Nanobody design against regulatory protein RecX

The target was regulatory protein RecX from Pseudomonadota.

Target sequence: MSEADKARQALYATVTRQIESNTPPAAGKAMKRLREKGYSDEQAMGLIAAALSHEMTTVMKSGTTYNAARYAKSLDRLPKLPWSKA

Starting nanobody, numbered sequentially along the chain: EVQLQESGGGLVQAGGSLRLSCAASGSSINILYIGWYRQAPGKQREVVAVIFRSGLPLYVDSVKGRFTISRDNAKNTVYLQMNSLKPEDTAVYYCNVSYQNTPNGLEWGKGTLVTVSS

Co-folded model of the target and the binder:
């Protein structure tokens, strides 16, 4: 399994846990909204994981801290991905 | 509630190694990750590495390939193995949590000083 596949699986595990625990609430809301828009569970999971991955890239690349509000805002904009807005 | 305690700092020559420990007591399902941070004199505290509950590690570029973050669930301890240390790694090192839906972790501890001499 490639390093990218391991990271993807770990991000999926993290997102699953967010939805199951309703923490942050925005993750469960995004899953529900994406299903209502016709996305499969796999597609919705991938979009939510992409938002989480983007937040962590911001943290590690810029030296900032995880920002729950910033992450929640990215989730609220799905299926628009966070890098598609400047 | 989670409590964290840093240890393992010291004085080491450039090129040397140290292992820092972050001992945890308690747990919370709201934890996103536990991270190591550092603050050099006159600088802001910065993230160094994080480890998610799933075990996924992430690193800042300046430490990739030199530092390894890991977790021992039996001991409820997060480690930072620091190899190939450089003088610019000199800092007070802290561990803290990031919670999934709040902006702050725990109150910062005293940290553990790492001094890398040339």
């Amino acid at each position: 399994m490639s390093e990218a596949d391991k990271a993807r699986q770990a991000l999926y595990a993290t997102v699953t846990r967010q939805i199951e625990s309703n923490t942050p609430p925005a993750a469960g809301k995004a899953m529900k909204r994406l299903r209502e828009k016709g996305y499969s569970d796999e597609q919705a999971m991938g979009l939510i994981a992409a938002a989480l991955s983007h937040e962590m890239t911001t943290v590690m690349k810029s030296g900032t801290t995880y920002n729950a509000a910033r992450y929640a805002k990215s989730l609220d904009r799905l299926p628009k991905l966070p890098w598609s807005k400047a | 509630e989670v409590q964290l305690q840093e240890s393992g700092g010291g004085l080491v020559q450039a090129g040397g190694s140290l292992r820092l420990s972050c001992a945890a007591s308690g747990s919370s399902i709201n934890i996103l990750y536990i991270g190591w941070y550092r603050q050099a004199p006159g600088k802001q505290r910065e993230v160094v590495a994080v480890i998610f509950r799933s075990g996924l590690p992430l690193y800042v570029d300046s430490v990739k390939g030199r530092f390894t973050i890991s977790r021992d669930n039996a001991k409820n301890t997060v480690y930072l193995q620091m190899n190939s240390l450089k003088p610019e790694d000199t800092a007070v090192y802290y561990c803290n949590v990031s919670y999934q839906n709040t902006p702050n972790g725990l109150e910062w501890g005293k940290g553990t000083l790492v001094t890398v001499s040339s």

All structures and effects on binding here were computed, not measured, and may be mistaken.

1. L32Y/R53M was predicted to impair binding severely. In the starting nanobody, L32 in CDR1 rested against target Y66, and R53 in CDR2 lay against target R17, which carries the same charge. Methionine removed that positive charge, while tyrosine put a bulky ring at position 32. The candidate could not be placed reliably on the target, so neither mutation could be singled out. The starting design remained the template, the best design so far and the base for the next candidate.

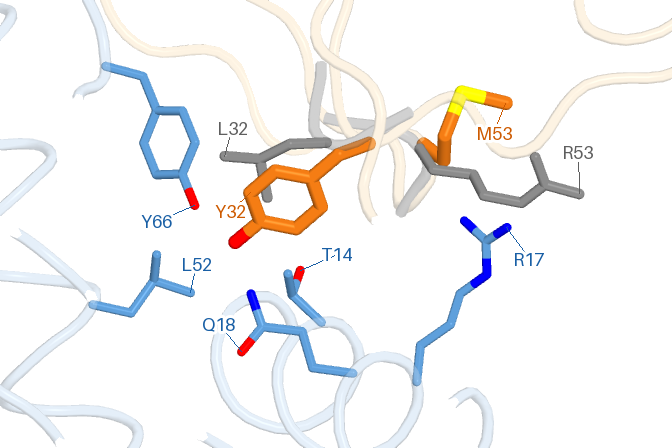
L32Y/R53M laid onto the template's pose near target T14, R17, Q18, L52 and Y66, with old side chains gray, new ones orange and target residues blue. Dashes in these pictures mark polar contacts in a single prediction; the description keeps to bonds found in a majority of the models.

2. With L32P alone, computed binding fell sharply. The leucine's contact with target Y66 gave way to a complex with no dependable arrangement. Proline has a shorter reach and restricts the backbone, so it may have both removed the contact and distorted CDR1. The template was unchanged.

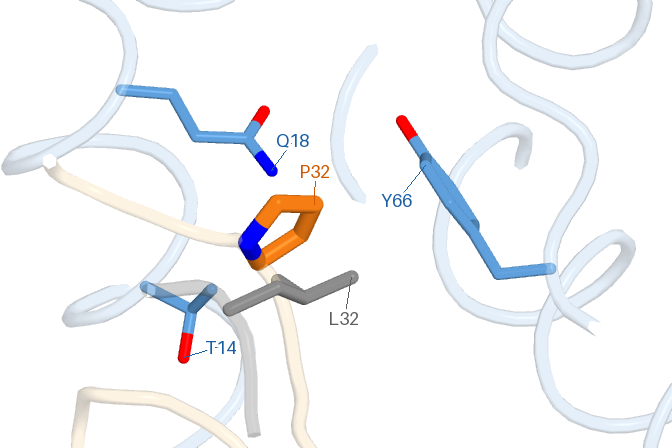
L32P near target T14, Q18 and Y66.

3. L32D/R53Y also brought a large drop in computed binding. Aspartate put a charge where binder L32 had offered a nonpolar surface to target Y66, and tyrosine replaced the arginine beside target R17. Burying a charge is costly, which could explain the result, but the model found no convincing pose and the two effects could not be separated. Both mutations were dropped.

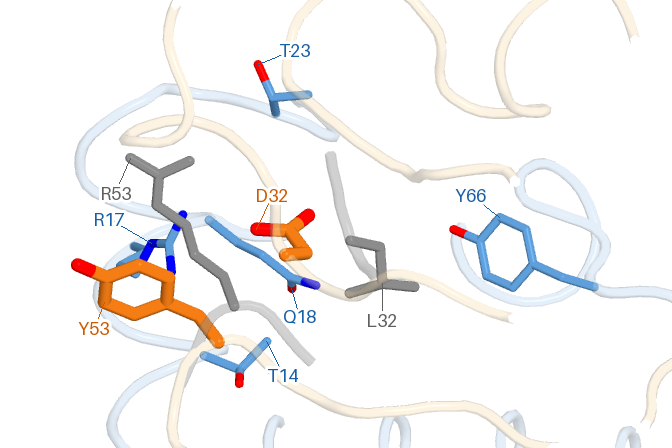
L32D/R53Y near target T14, R17, Q18, T23 and Y66.

4. Y33L/L58N/N101S was predicted to impair binding greatly and was discarded. In the template, Y33 (CDR1) touched target M56 and Y66 and hydrogen-bonded to the Y66 backbone, L58 (CDR2) covered target M56 and M60, and N101 (CDR3) met target T23 and P24. The mutations removed a hydroxyl, made a hydrophobic contact polar and shortened a side chain. Any of these could have contributed, and the candidate's position on the target was uncertain.

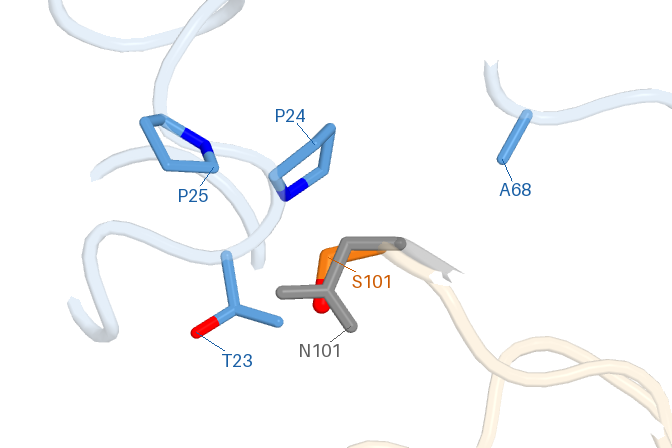
N101S near target T23, P24, P25 and A68.

5. Y99H left computed binding about the same. Tyrosine and histidine at this CDR3 position both only grazed target Y66, so the side chain probably contributed little to the interface. The template kept Y99.

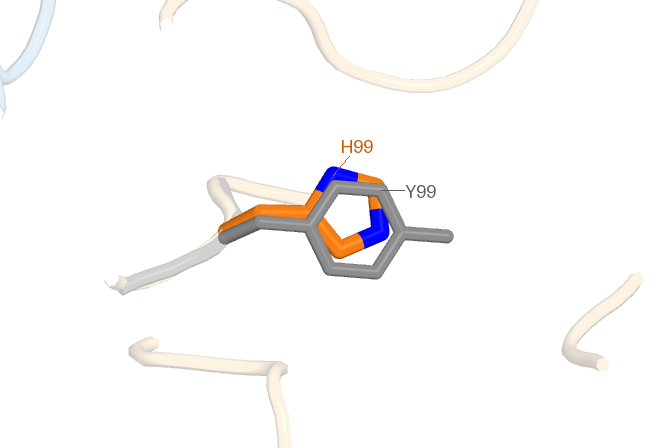
Y99H, with no target residue close enough to be drawn.

6. F52L was predicted to improve binding greatly and became the template. The CDR2 phenylalanine had pressed against target T14 and M56, whereas leucine only brushed them. Nearby, binder S54 gained hydrogen bonds to target T14 and the backbone of A10. The smaller side chain probably let the loop settle against the target helix, where these polar contacts were worth more than the ring's packing.

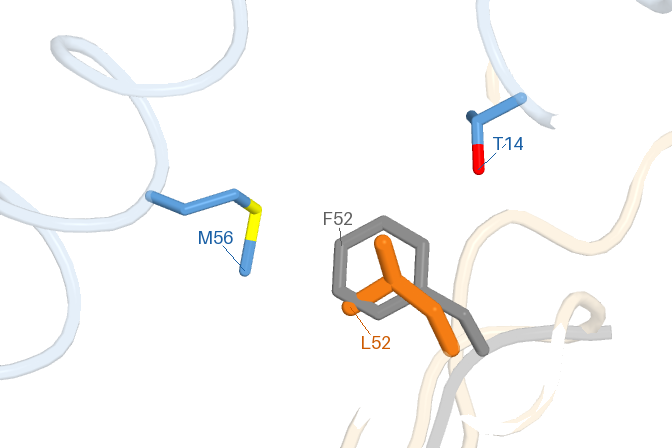
F52L near target T14 and M56.

7. L32Y, this time alone, sent computed binding far down and was not kept. Leucine had sat against target Y66, but with tyrosine no trustworthy complex emerged. The ring and its hydroxyl may not have fitted the space available. This suggested that L32Y could have been enough to account for the loss in candidate 1.

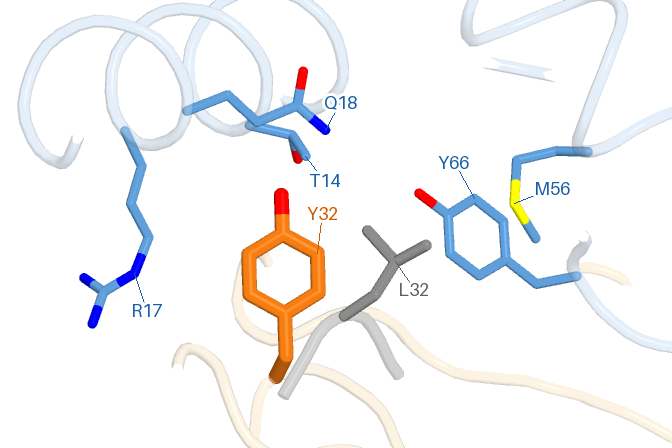
L32Y laid onto the template's pose near target T14, R17, Q18, M56 and Y66.

8. Computed binding went up with R53D/Q100N. Aspartate replaced the like-charge pairing with target R17 by a salt bridge, and also hydrogen-bonded to target T14. In CDR3, the shorter N100 kept the glutamine's hydrogen bond to target Q18, its backbone bond to Y66 and its contact with T23, and added packing against Q18 and P24. Elsewhere, binder N30 reached target T23 and binder Y37 reached target T65. Charge reversal was a plausible source of the gain, though neither mutation was tested alone. Both entered the template.

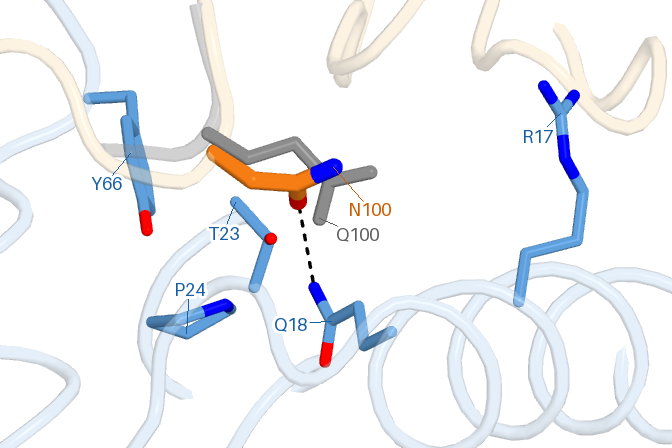
Q100N near target R17, Q18, T23, P24 and Y66.

9. L32Y/L106F was predicted to impair binding heavily. Binder L32 had leaned on target Y66, while L106 in CDR3 had only skimmed target T65. As with the earlier candidates carrying L32Y, no pose was reliable, so little could be learned about F106. The template stayed as it was.

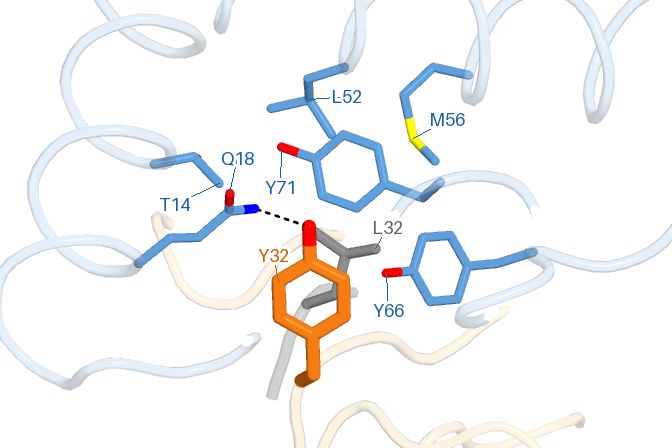
L32Y near target T14, Q18, L52, M56, Y66 and Y71.

10. P57K/S98Q/L106G raised computed binding, and all three were carried forward. In CDR3, S98 had touched target Y66, and the longer glutamine reached T65 as well. G106 gave up the leucine's faint contact with target T65, and position 57 in CDR2 had no lasting contact before or after. Framework Y37 gained packing and a hydrogen bond to the backbone at target T64, and binder N30 bonded to target S21. Binder L52, L56 and V60 lost contact with target M56, A10 and M60, respectively. A closer fit to the target's T64–Y66 loop may have outweighed those losses, but no single mutation could be credited.

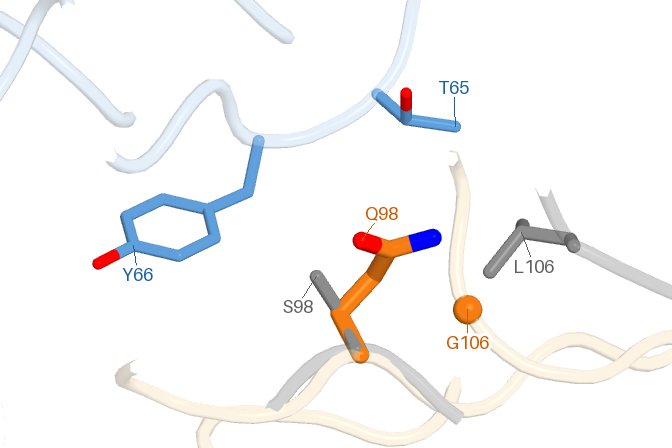
S98Q/L106G near target T65 and Y66.

11. V50Y lowered computed binding steeply and was set aside. The CDR2 valine had touched target M60. Tyrosine spread across target M56, V59 and M60 and hydrogen-bonded to the M56 backbone. However, framework V47 lost its backbone-to-backbone bond with target G63, and binder L58 lost target M56. The ring seemed to gain its contacts by displacing its neighbors.

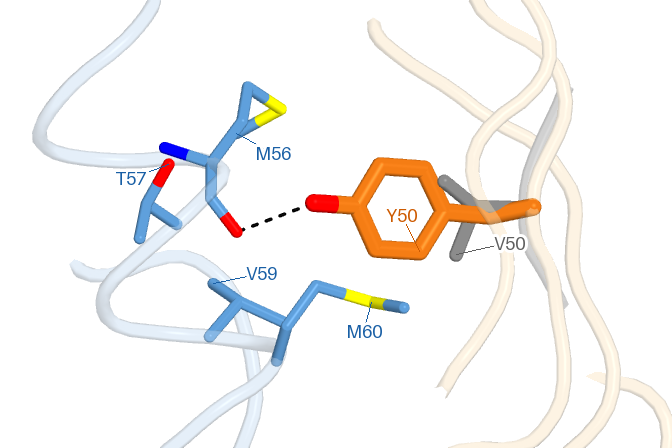
V50Y near target M56, T57, V59 and M60.

12. For L32W/S54T, the prediction was a large loss of binding. Tryptophan extended the leucine's contact with target Y66 to target T14 and L52. Threonine kept the serine's hydrogen bonds and added packing against target A13 and T14. Yet binder Y33 lost its bond to the target Y66 backbone, and binder N30 lost target S21 and T23. Given the earlier results at position 32, the large ring probably pushed CDR1 out of place, although S54T was not tested separately. Neither was kept.

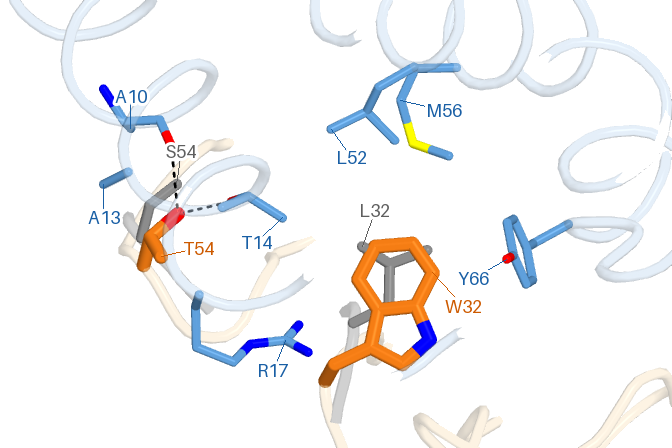
L32W/S54T near target A10, A13, T14, R17, L52, M56 and Y66.

13. S54K/Y59E/N101P was predicted to impair binding and was not adopted. Lysine lay along target A13, T14 and R17, giving up the serine's hydrogen bonds and bringing a positive charge near R17. Position 59 in CDR2 remained marginal to target M60. P101 added target P24 to the asparagine's contact with T23, but neighboring N100 lost its backbone bond to target Y66. Either the lysine or the proline could plausibly have been responsible.

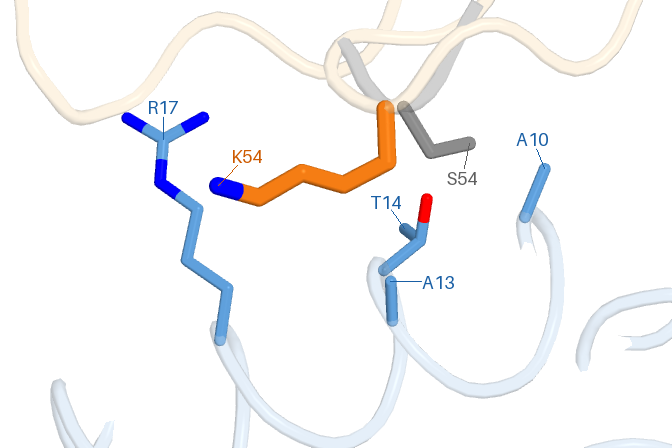
S54K near target A10, A13, T14 and R17.

14. Computed binding went down with Q98T/N100Q. The shorter T98 still touched target Y66 but no longer reached T65. Q100 kept the asparagine's hydrogen bonds but lost its packing against target Q18 and P24. Binder Y37 also lost target T64, and binder N30 lost its bond to target S21. The template's pair of side chain lengths appeared to fit better, and it was retained.

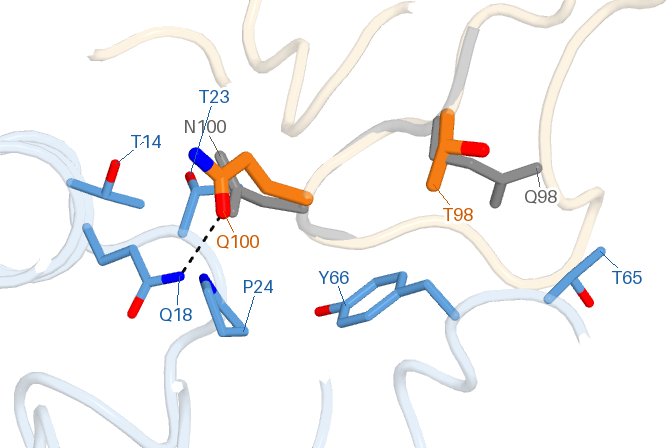
Q98T/N100Q near target T14, Q18, T23, P24, T65 and Y66.

15. S28L/S54D reduced computed binding, leaving the template unchanged. Position 28 in CDR1 made no stable target contact with either residue. D54 formed a salt bridge with target R17 and hydrogen bonds to T14, but lacked the serine's bond to the A10 backbone. Binder D53 meanwhile lost its hold on target T14. The adjacent aspartates may have repelled each other or competed for the same site.

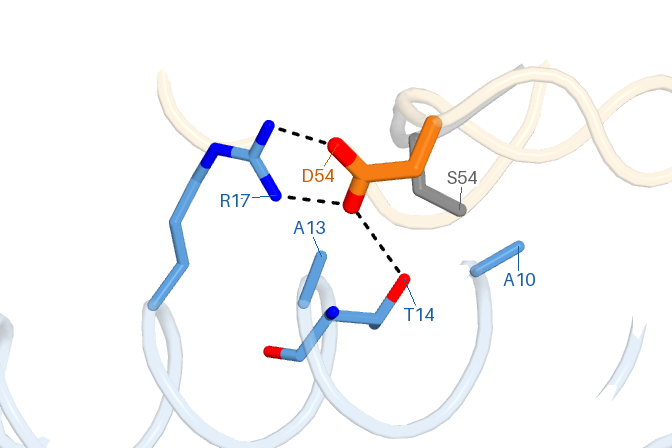
S54D near target A10, A13, T14 and R17.

16. Y33M/Y59F/Q98N was predicted to impair binding and was dropped. Methionine kept the tyrosine's contacts with target M56 and Y66 and added V59, but did not replace its bond to the Y66 backbone. N98 fell short of target T65, and F59, like the tyrosine before it, hardly met target M60. Framework Y37 lost packing against target T64, and V47 lost its bond to target G63. A looser hold on that loop was a likely cause, though it could not be assigned to one mutation.

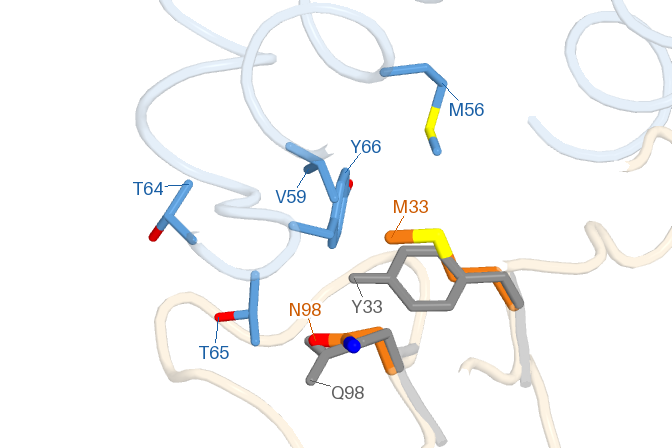
Y33M/Q98N near target M56, V59, T64, T65 and Y66.

17. With S54D/G105A, computed binding declined. D54 again paired with target R17 and T14 while giving up the serine's bond to A10, and binder D53 again lost target T14. In CDR3, A105 lost the glycine's slight contact with target T65. The same pattern with a different partner mutation pointed to S54D as the likely cause. The template kept S54 and G105.

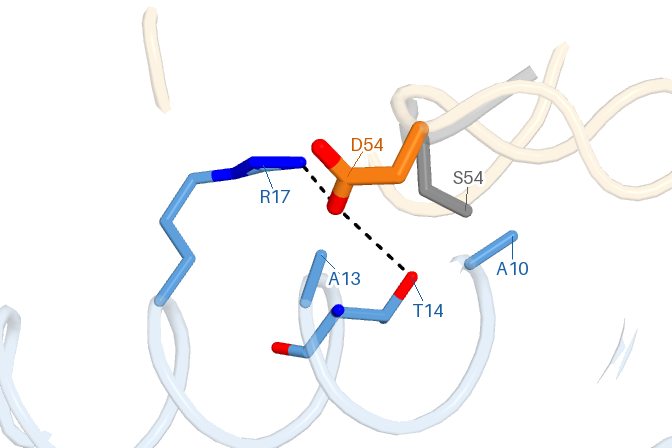
S54D near target A10, A13, T14 and R17.

18. Y33I on its own was predicted to impair binding. Isoleucine still lay against target M56 and Y66 but could not hydrogen-bond to the Y66 backbone. Binder Q98 picked up a bond to that backbone, while binder N30 lost its bond to target S21. Together with the leucine and methionine candidates, this suggested that hydrophobic contact alone could not replace the tyrosine, which stayed in the template.

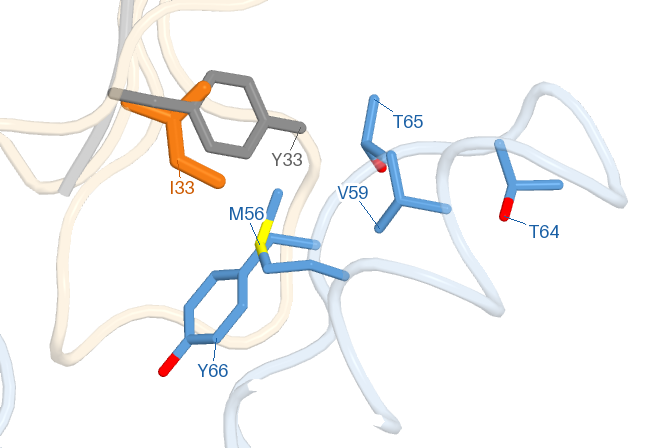
Y33I near target M56, V59, T64, T65 and Y66.

19. N30Q/L52Y caused a large fall in computed binding and was not kept. In CDR1, Q30 preserved the asparagine's bond to target S21 and contact with T23. Binder Y52 sat against target M56, where leucine had only lightly touched L11, T14 and M56, and binder N101 lost target T23. These modest shifts did not explain the size of the fall. An aromatic ring at position 52 was the likelier cause, since F52L had helped so much.

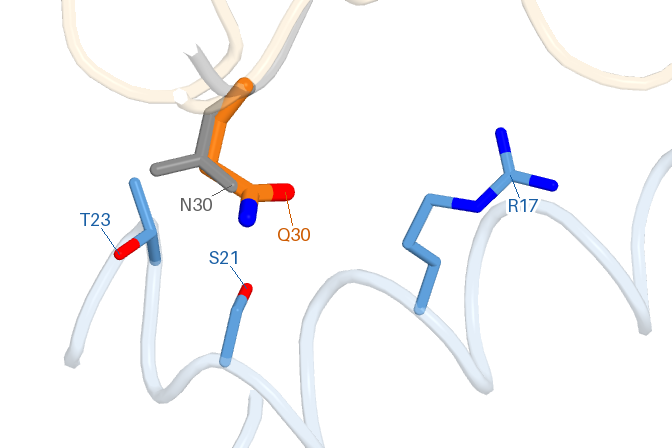
N30Q near target R17, S21 and T23.

The best design overall was candidate 10, carrying F52L/R53D/P57K/S98Q/Q100N/L106G. It was predicted to bind far better than the starting nanobody, with a confidently modelled interface.

Final sequence: EVQLQESGGGLVQAGGSLRLSCAASGSSINILYIGWYRQAPGKQREVVAVILDSGLKLYVDSVKGRFTISRDNAKNTVYLQMNSLKPEDTAVYYCNVQYNNTPNGGEWGKGTLVTVSS

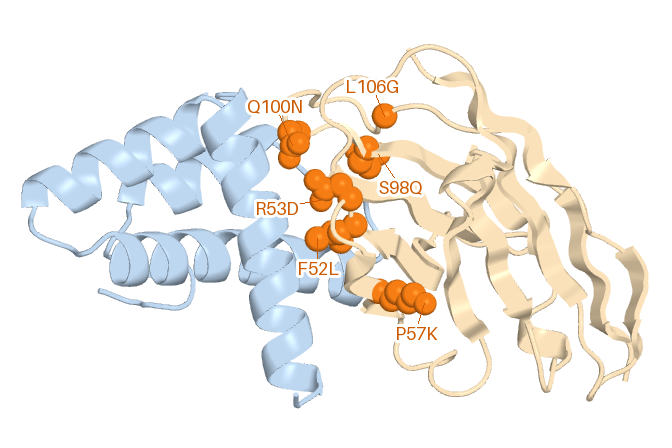
The final complex, with the target pale blue, the binder pale orange and the side chains that differ from the start as orange spheres.

Around target Y66, the predictions favored a medium-sized aliphatic leucine at binder position 32 and a tyrosine at 33 that could both pack and hydrogen-bond. They also favored Q98 reaching target T65, N100 bridging target Q18 and Y66, and framework Y37 and V47 bonding to the loop's backbone. Target M56 and M60 were best covered by modest hydrophobic side chains, the binder's V50 and L58. Along the target helix bearing A10, T14 and R17, the preferred combination was leucine at binder position 52, an acidic residue at 53 and a small hydroxyl side chain at 54.

The predictions argued against aromatic rings at binder positions 32, 50 and 52, proline at 32, and purely hydrophobic replacements for Y33. With less certainty, because these came with other mutations, they disfavored a charge at 32 or 54 and a positive residue facing target R17. Added contacts or a new salt bridge did not raise computed binding when neighboring residues lost their hydrogen bonds.